# A nanobody interface with a PRELI/MSF1 domain

The starting design is a nanobody whose long CDR3 loop reaches across strands and helices of its target, a PRELI/MSF1 domain-containing protein from Stachybotrys. CDR1 and CDR2 rest mainly against a helical face, and aromatic framework residues meet two target tryptophans. All structures and binding effects here are computed, not measured.

Target sequence: MKVFSNTVTFDYSWDEVSTANWRKYGPWNNKSEHVIAVDTLSREVDPSTGILRTERLITCKQSAPEWIKSMMGSKCDESYVFEASYVDPSNKTLTMVSQNLTWSNLVSVQEEVVYRPASAAQTQFLQSARITALCGGWQRIKNGIEDTLVTRFRENAVKGREGFERVLEMSRIVFAEERARQQAAGMI

Starting design: DVQLVESGGGLVQPGGSLRLSCAASGRTSGIALMGWFRQAPGKAREFVVAISSNGGTADAVSLEGRFTISRDNAKNTVYLQINSLRPEDTAVYYCASLALVLGPGSPQLIPNDYWGQGTLVTVSS

Structure prediction before any mutation:
């Protein structure tokens, strides 16, 4: 098992981040084109805490490589990630926990992301991932697979941040236009 | 794209040794494994041996340790040393690579592979 960790500060309030997060896989994100479906499996508010828990299934299109087919016989044409998110407005935290479902017999990748205020106008992003190679009978290559994926995770974290930054930018513009419209109409 | 070019195949006598080479070029970043497969006439392609990016190896148990993989990172080349050759080792030997990529913004695992054209090894008396 190897661990990747990353911390970033966004120049957006927690309210902006928590709102924009629902569009993370939407058309404003030019780094999410591999995602073909996002399905909400459940959404519940805990009445005692006010915490919103949402479960989503993220689907990407892909073909199984011949190396994998030769060794494992996989026929999967899609890949799936499970995501559970927790919005806690009282403590101003957004926690997201994700797990790959496809290829999990080859590699398990568990990701946790926490968004919390750094200031009134800034949000801290804390990311960690646990990468475990599960190649049965191939014990000697596990560390190499894990090291490769840590490097790829670090590289892809930059792309993921860029994509979400675009979503945040668009969300800010949309909200500024709505406030201007409401002010002109005397509603605020 | 990754391109893989095998060399070193040929005719050898039983009990002999042979060294195959596979040179990788193109986008070699993200390759988690390189390895060798073989296909004997009329048989399915079978796994022989693999090496990870940091030098860990795995081989097929049925080959009794006669097949050793090594790599030269400076040349982006892997080698297959075949010892104590037997007639049943006659096959086309394929170099292959497996890249593991993660989707941006989520832990989507995206495996990709690339294959060489193969090099023939014939073992006969």
């Amino acid at each position: 098992m190897k661990v990747f960790s990353n911390t970033v500060t966004f120049d957006y309030s927690w309210d902006e981040v928590s709102t924009a997060n629902w569009r993370k896989y939407g058309p404003w994100n030019n780094k999410s084109e591999h995602v073909i479906a996002v399905d909400t499996l459940s959404r519940e508010v805990d009445p005692s805490t006010g915490i919103l828990r949402t479960e989503r299934l993220i689907t990407c299109k892909q073909s199984a490589p011949e190396w994998i087919k030769s060794m494992m016989g996989s026929k999967c044409d899609e890949s799936y990630v499970f995501e559970a998110s927790y919005v806690d407005p009282s403590n101003k935290t957004l926690t997201m926990v994700s797990q790959n479902l496809t290829w999990s017999n080859l590699v398990s990748v568990q990701e946790e992301v926490v968004y919390r205020p750094a200031s009134a106008a800034q949000t801290q992003f804390l990311q960690s991932a646990r990468i475990t190679a599960l190649c049965g009978g191939w014990q000697r290559i596990k560390n190499g697979i894990e090291d490769t994926l840590v490097t790829r995770f670090r590289e892809n974290a930059v792309k993921g941040r860029e994509g979400f930054e675009r979503v945040l930018e668009m969300s800010r513009i949309v909200f500024a236009e709505e406030r201007a419209r409401q002010q002109a109409a005397g509603m605020i | 794209d990754v391109q893989l070019v095998e060399s070193g195949g040929g005719l050898v006598q039983p009990g002999g040794s042979l060294r195959l080479s596979c040179a990788a070029s193109g986008r070699t970043s993200g390759i988690a494994l390189m390895g060798w497969f073989r296909q004997a006439p009329g048989k399915a392609r079978e796994f022989v041996v693999a090496i990870s990016s940091n030098g860990g190896t795995a081989d097929a148990v049925s080959l009794e340790g006669r097949f050793t993989i090594s790599r030269d990172n400076a040349k982006n080349t892997v080698y297959l040393q075949i010892n104590s050759l037997r007639p049943e080792d006659t096959a086309v030997y394929y170099c292959a690579s497996l890249a593991l990529v993660l989707g941006p913004g989520s832990p989507q695992l995206i495996p990709n592979d690339y294959w060489g054209q193969g090099t023939l090894v014939t073992v006969s008396s």

Numbering runs sequentially along each chain, without an antibody scheme. Substitutions are always in the binder, and each design is compared with the baseline, the best design so far.

## CDR3 and its neighbors

When isoleucine replaces Leu98 and histidine replaces Asn112, both in CDR3, binding should weaken. Ile98 still lies against target Trp67 and Ile68, and His112, like the asparagine, only grazes target Pro65. These unchanged contacts leave the loss unexplained.

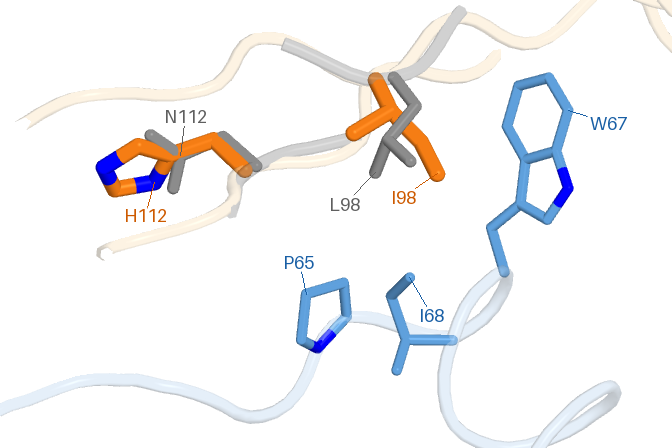
Ile98 and His112 near target Pro65, Trp67 and Ile68, with old side chains gray, new ones orange and target residues blue. Throughout, dashed lines are the polar contacts of just the one model drawn; the text follows the consensus of the predictions, so the two can differ.

If you put valine in place of Ala58 in CDR2 and asparagine in place of Leu109 in CDR3, predicted binding goes down. Val58 keeps target Trp138 and adds Ile141. Asn109 retains target Leu149 but loses the leucine's contact with Trp103 and its backbone hydrogen bond to Gln62. A polar amide may suit this greasy site poorly, though either substitution could be responsible.

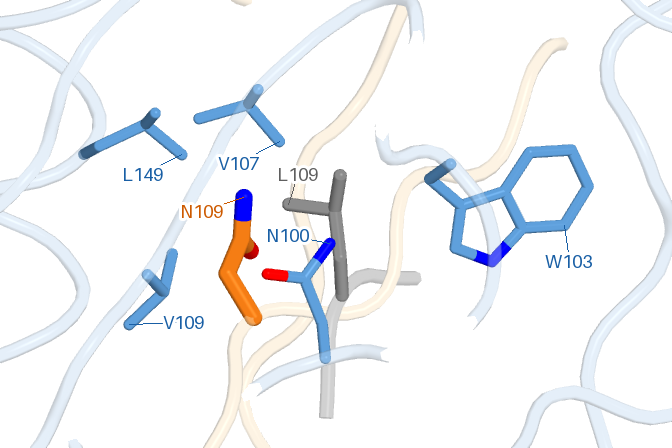
Asparagine in place of Leu109, near target Trp103, Val107 and Leu149.

With valine in place of Gly103 and isoleucine in place of Gln108, both in CDR3, predicted affinity goes up. Val103 settles against target His34, which glycine only brushed. Ile108 gives up a hydrogen bond to target Ser79, keeps Cys60 and Val81, and reaches Ile58. Added nonpolar contact plausibly outweighs the lost bond, and the pair becomes the baseline.

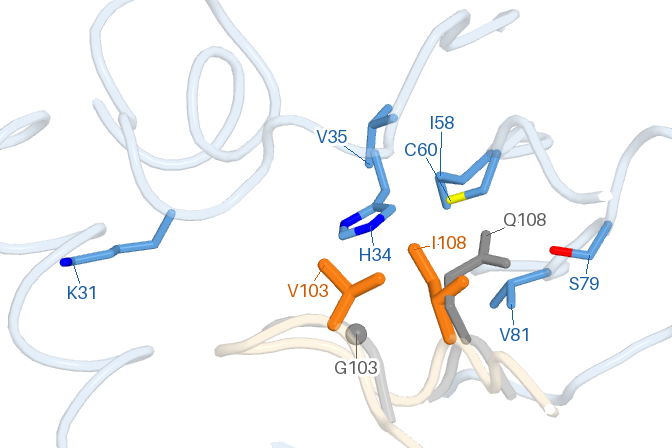
Val103 and Ile108 near target His34, Ile58, Cys60, Ser79 and Val81.

## The helical face and the Trp67 patch

Valine in place of Ala32, in CDR1, is predicted to be unfavorable. Both side chains touch target Thr148, but contacts shift elsewhere, and binder Leu109 loses target Trp103. The branched side chain may nudge the binder out of its seat.

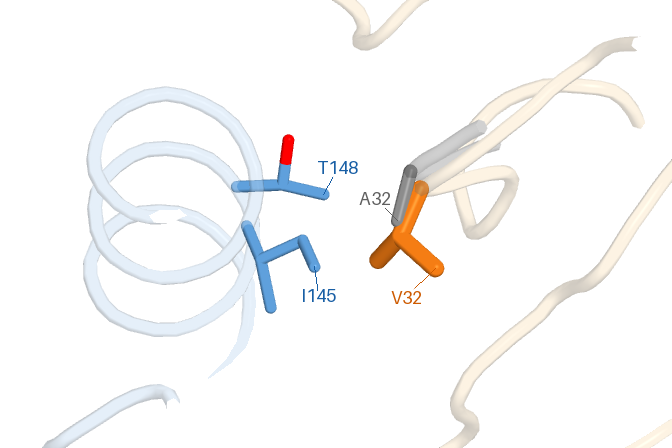
Valine in place of Ala32, beside target Ile145 and Thr148.

Following substitution of histidine for Gly30 in CDR1, modelled binding is essentially unaltered. Glycine hardly reaches target Thr148 and Arg152, whereas histidine leans on Arg152. The extra contact apparently adds little, and Gly30 stays.

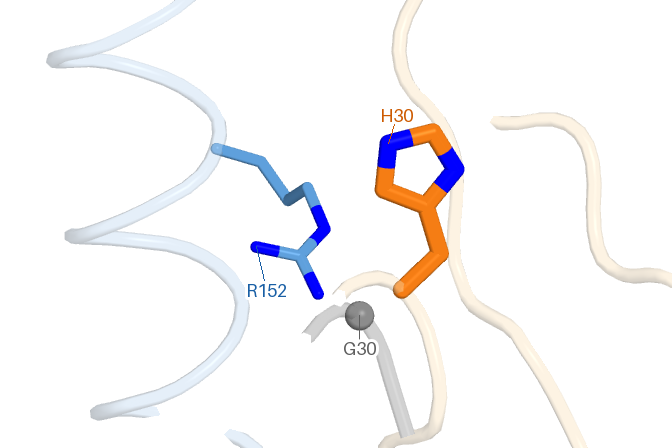
Histidine in place of Gly30, beside target Arg152.

When isoleucine takes the place of Gly56 in CDR2, binding should weaken sharply. Glycine skims target Arg140 and Ile141, and the variant has no reliable placement on the target. Isoleucine may crowd the helix or disfavor a backbone shape that glycine allows.

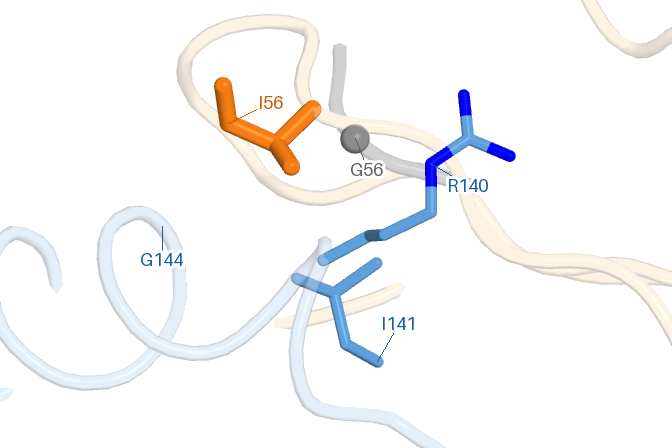
Isoleucine in place of Gly56, near target Arg140, Ile141 and Gly144.

If you put histidine in place of Ala32 in CDR1 and isoleucine in place of Ala96 in CDR3, predicted binding falls steeply. The alanines sit against target Thr148 and Trp67, respectively, and enlarging both leaves the complex uncertain. Crowding would fit the earlier valine result at position 32, but neither substitution is isolated here.

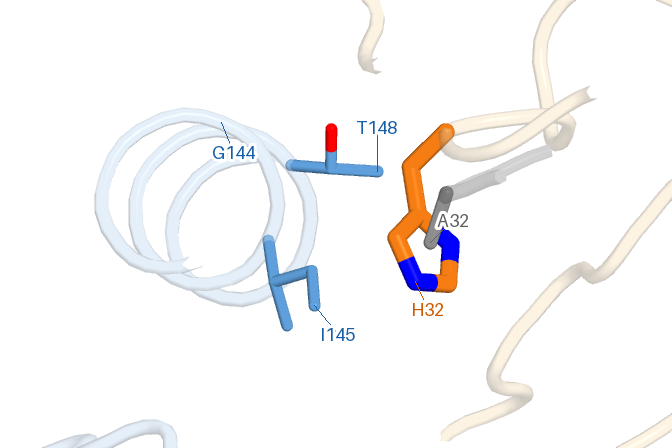
Histidine in place of Ala32, near target Gly144, Ile145 and Thr148.

With methionine in place of Leu33 in CDR1 and arginine in place of Asn112 in CDR3, expected affinity holds about steady. Methionine, flexible and nonpolar, preserves the leucine's contacts with target Trp67 and Ile141, while Arg112 only brushes target His34 and Pro65. Neither is carried forward.

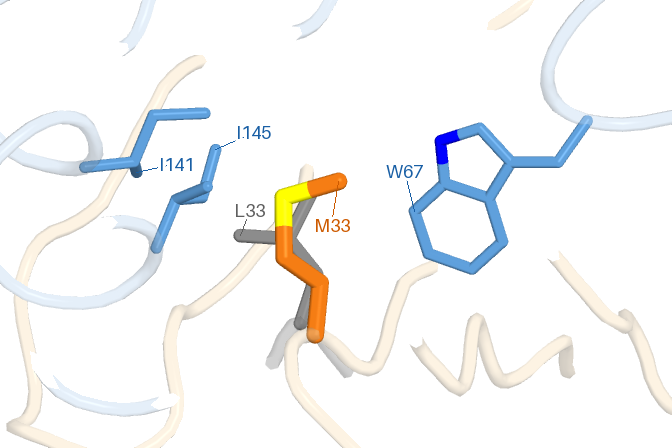
Methionine in place of Leu33, near target Trp67, Ile141 and Ile145.

Arginine in place of Ser53, in CDR2, has little predicted effect. The serine's hydrogen bond to target Thr148 gives way to a glancing contact, which suggests that this bond is dispensable. The baseline is unchanged.

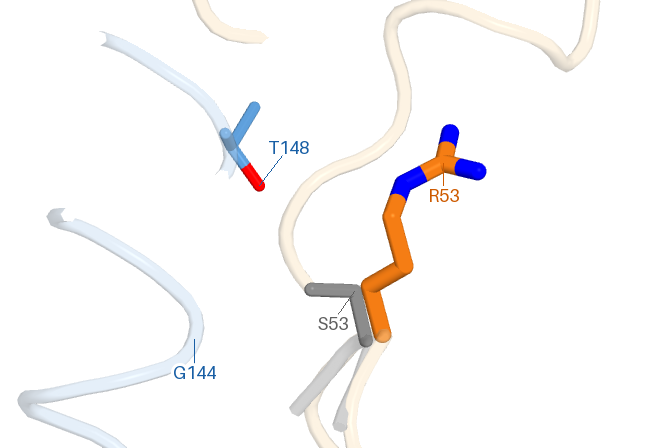
Arginine in place of Ser53, near target Gly144 and Thr148.

Following substitution of arginine for Ala96 and isoleucine for Leu100, both in CDR3, computed binding is greatly reduced. The original residues contact target Trp67 and Leu149, respectively, and the variant cannot be placed with confidence. A long, charged side chain may not fit beside the tryptophan, although the altered branching at position 100 could also matter.

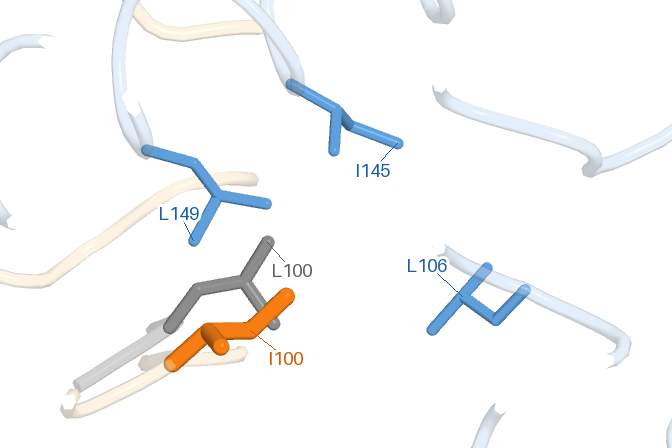
Isoleucine in place of Leu100, near target Leu106, Ile145 and Leu149.

When tryptophan replaces Leu33 in CDR1, and phenylalanine and tyrosine replace Ser52 and Ala58 in CDR2, binding should weaken greatly. The original residues fit against target Trp67, Ile141 and Trp138. With the new rings, no dependable arrangement emerges, probably because together they overfill this surface.

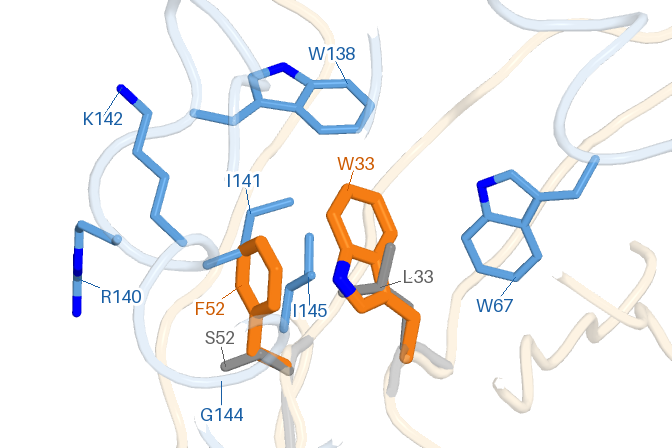
Trp33 and Phe52 laid onto the earlier design's pose, near target Trp67, Trp138, Ile141 and Ile145.

## Polar contacts and loop shape in CDR2 and CDR3

If you put arginine in place of Ser53 in CDR2, with aspartate for Val101 and glycine for Ser106 in CDR3, predicted binding goes up. Valine scarcely reached target Arg152, but Asp101 forms a salt bridge with it and a hydrogen bond to target Asn156. Arg53 now rests on target Thr148, and Gly106 loosens contact with target Tyr25. Since Arg53 alone changed little, the new charge pair is a plausible contributor, though it is not tested separately. All three enter the baseline.

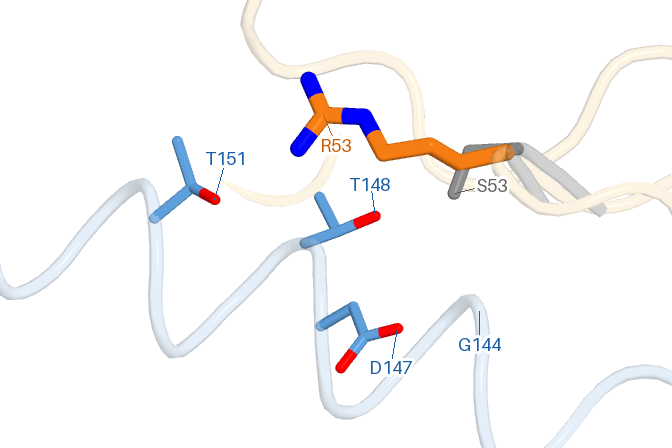
Arginine in place of Ser53, near target Gly144, Asp147, Thr148 and Thr151.

With asparagine in place of Gly35 in CDR1 and arginine in place of Asn54 in CDR2, predicted affinity drops sharply. Asn35 hydrogen-bonds to target Trp67, which glycine barely met, but binder Ala96 loses that tryptophan. Arg54 trades a hydrogen bond to target Asp147 for a salt bridge, while approaching the positive charge of target Lys2. Crowding or repulsion may outweigh the new bonds.

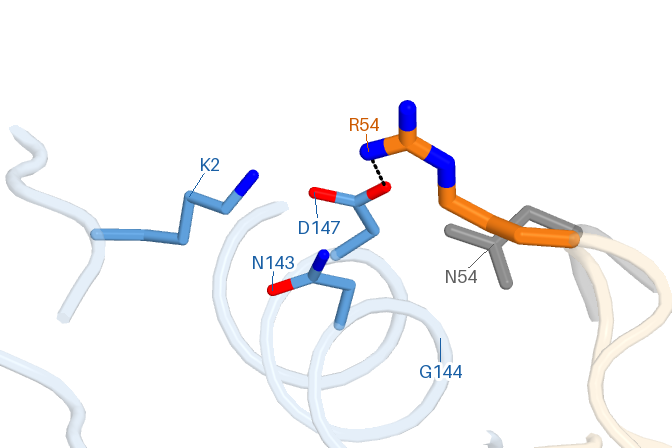
Arginine in place of Asn54, near target Lys2, Asn143, Gly144 and Asp147.

Asparagine in place of Ala99, in CDR3, is predicted to be favorable. Neither residue makes lasting contact with the target. Elsewhere, binder Leu109 gains target Val107 and binder Pro111 loses target Ile68. The benefit may come indirectly through loop shape, but the contacts do not establish this. Asn99 joins the baseline.

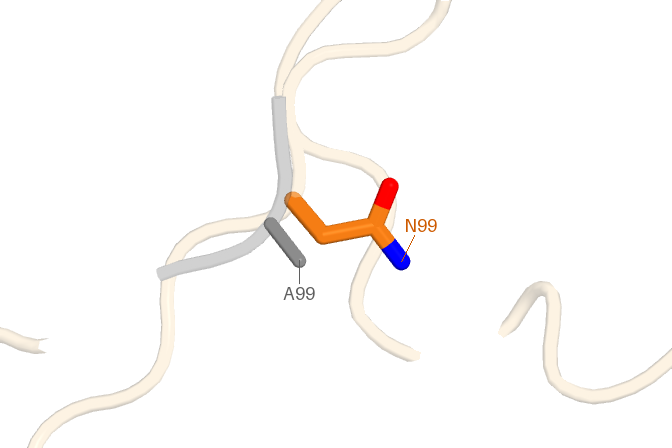
Asparagine in place of Ala99, with no target residue close enough to be drawn.

Following substitution of glycine for Pro107 and threonine for Asp113, both in CDR3, modelled binding is reduced. Proline lies on target strand residues Ser98, Gln99, Val109 and Glu111, a surface that glycine only skims. Aspartate touches target Pro65 and hydrogen-bonds to the backbone of Glu66 and Trp67, whereas threonine engages only Trp67. Each substitution plausibly loosens an anchor of the loop.

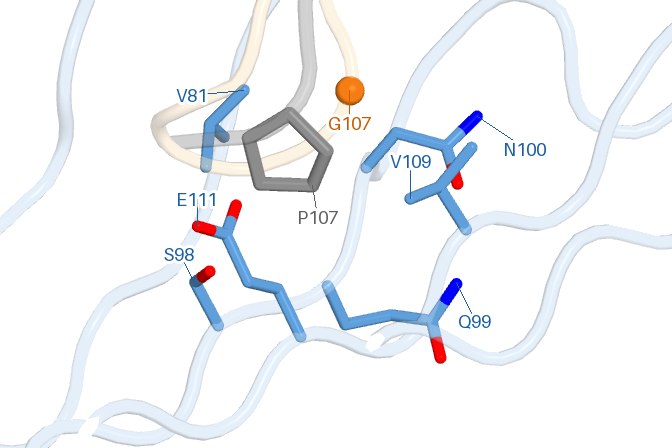
Glycine in place of Pro107, near target Ser98, Gln99, Val109 and Glu111.

When phenylalanine alone replaces Ser52 in CDR2, binding should weaken greatly. The ring keeps the serine's contact with target Ile141 and adds Ile145, but its neighbors suffer: binder Leu33 loses target Ile141, Asn54 loses its hydrogen bond to target Asp147, and Ala58 leaves target Trp138. The ring seems to wedge the surfaces apart, which may also help explain the earlier design with three aromatic substitutions.

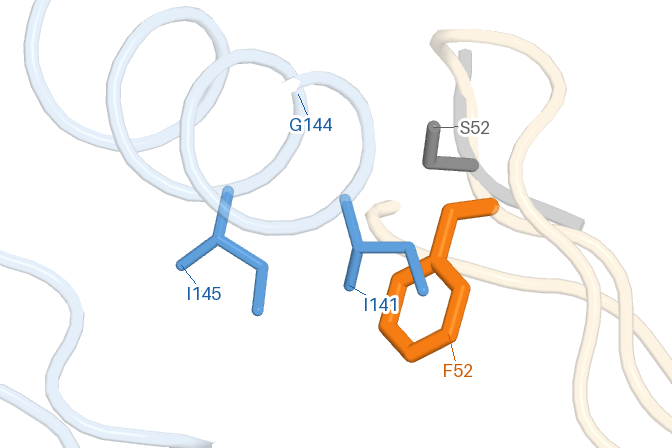
Phenylalanine in place of Ser52, near target Ile141, Gly144 and Ile145.

## The assembled interface

The best design carries Arg53, Asn99, Asp101, Val103, Gly106 and Ile108. It is predicted to bind far better than the starting design, with a confidently modelled interface.

Final design: DVQLVESGGGLVQPGGSLRLSCAASGRTSGIALMGWFRQAPGKAREFVVAISRNGGTADAVSLEGRFTISRDNAKNTVYLQINSLRPEDTAVYYCASLNLDLVPGGPILIPNDYWGQGTLVTVSS

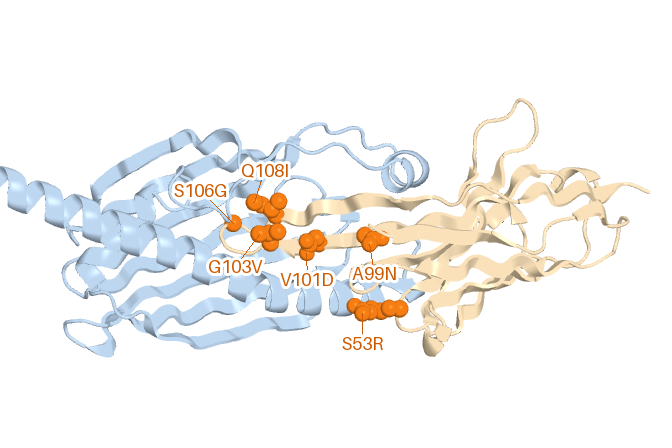
The final complex, with the target pale blue, the binder pale orange and side chains that differ from the start as orange spheres.

The predictions favor a nonpolar core. Binder Leu33, Phe37, Ala96, Leu98 and Trp115 surround target Trp67, while Phe47 and Ala58 meet target Trp138. Binder Leu100, Leu102 and Leu109 cover target Leu149, and Pro107 and Ile108 lie on the target's strands.

They also favor well-placed polar partners: binder Asp101 for target Arg152 and Asn156, Asn54 for target Asp147, and Asp113 for the target backbone at Glu66 and Trp67.

Bulk is disfavored at binder positions 32, 52 and 56, and probably at 35 and 96, although those two change only alongside other substitutions. The predictions also caution against a polar residue at binder position 109, positive charge near target Lys2, and any new contact that displaces the ones around it.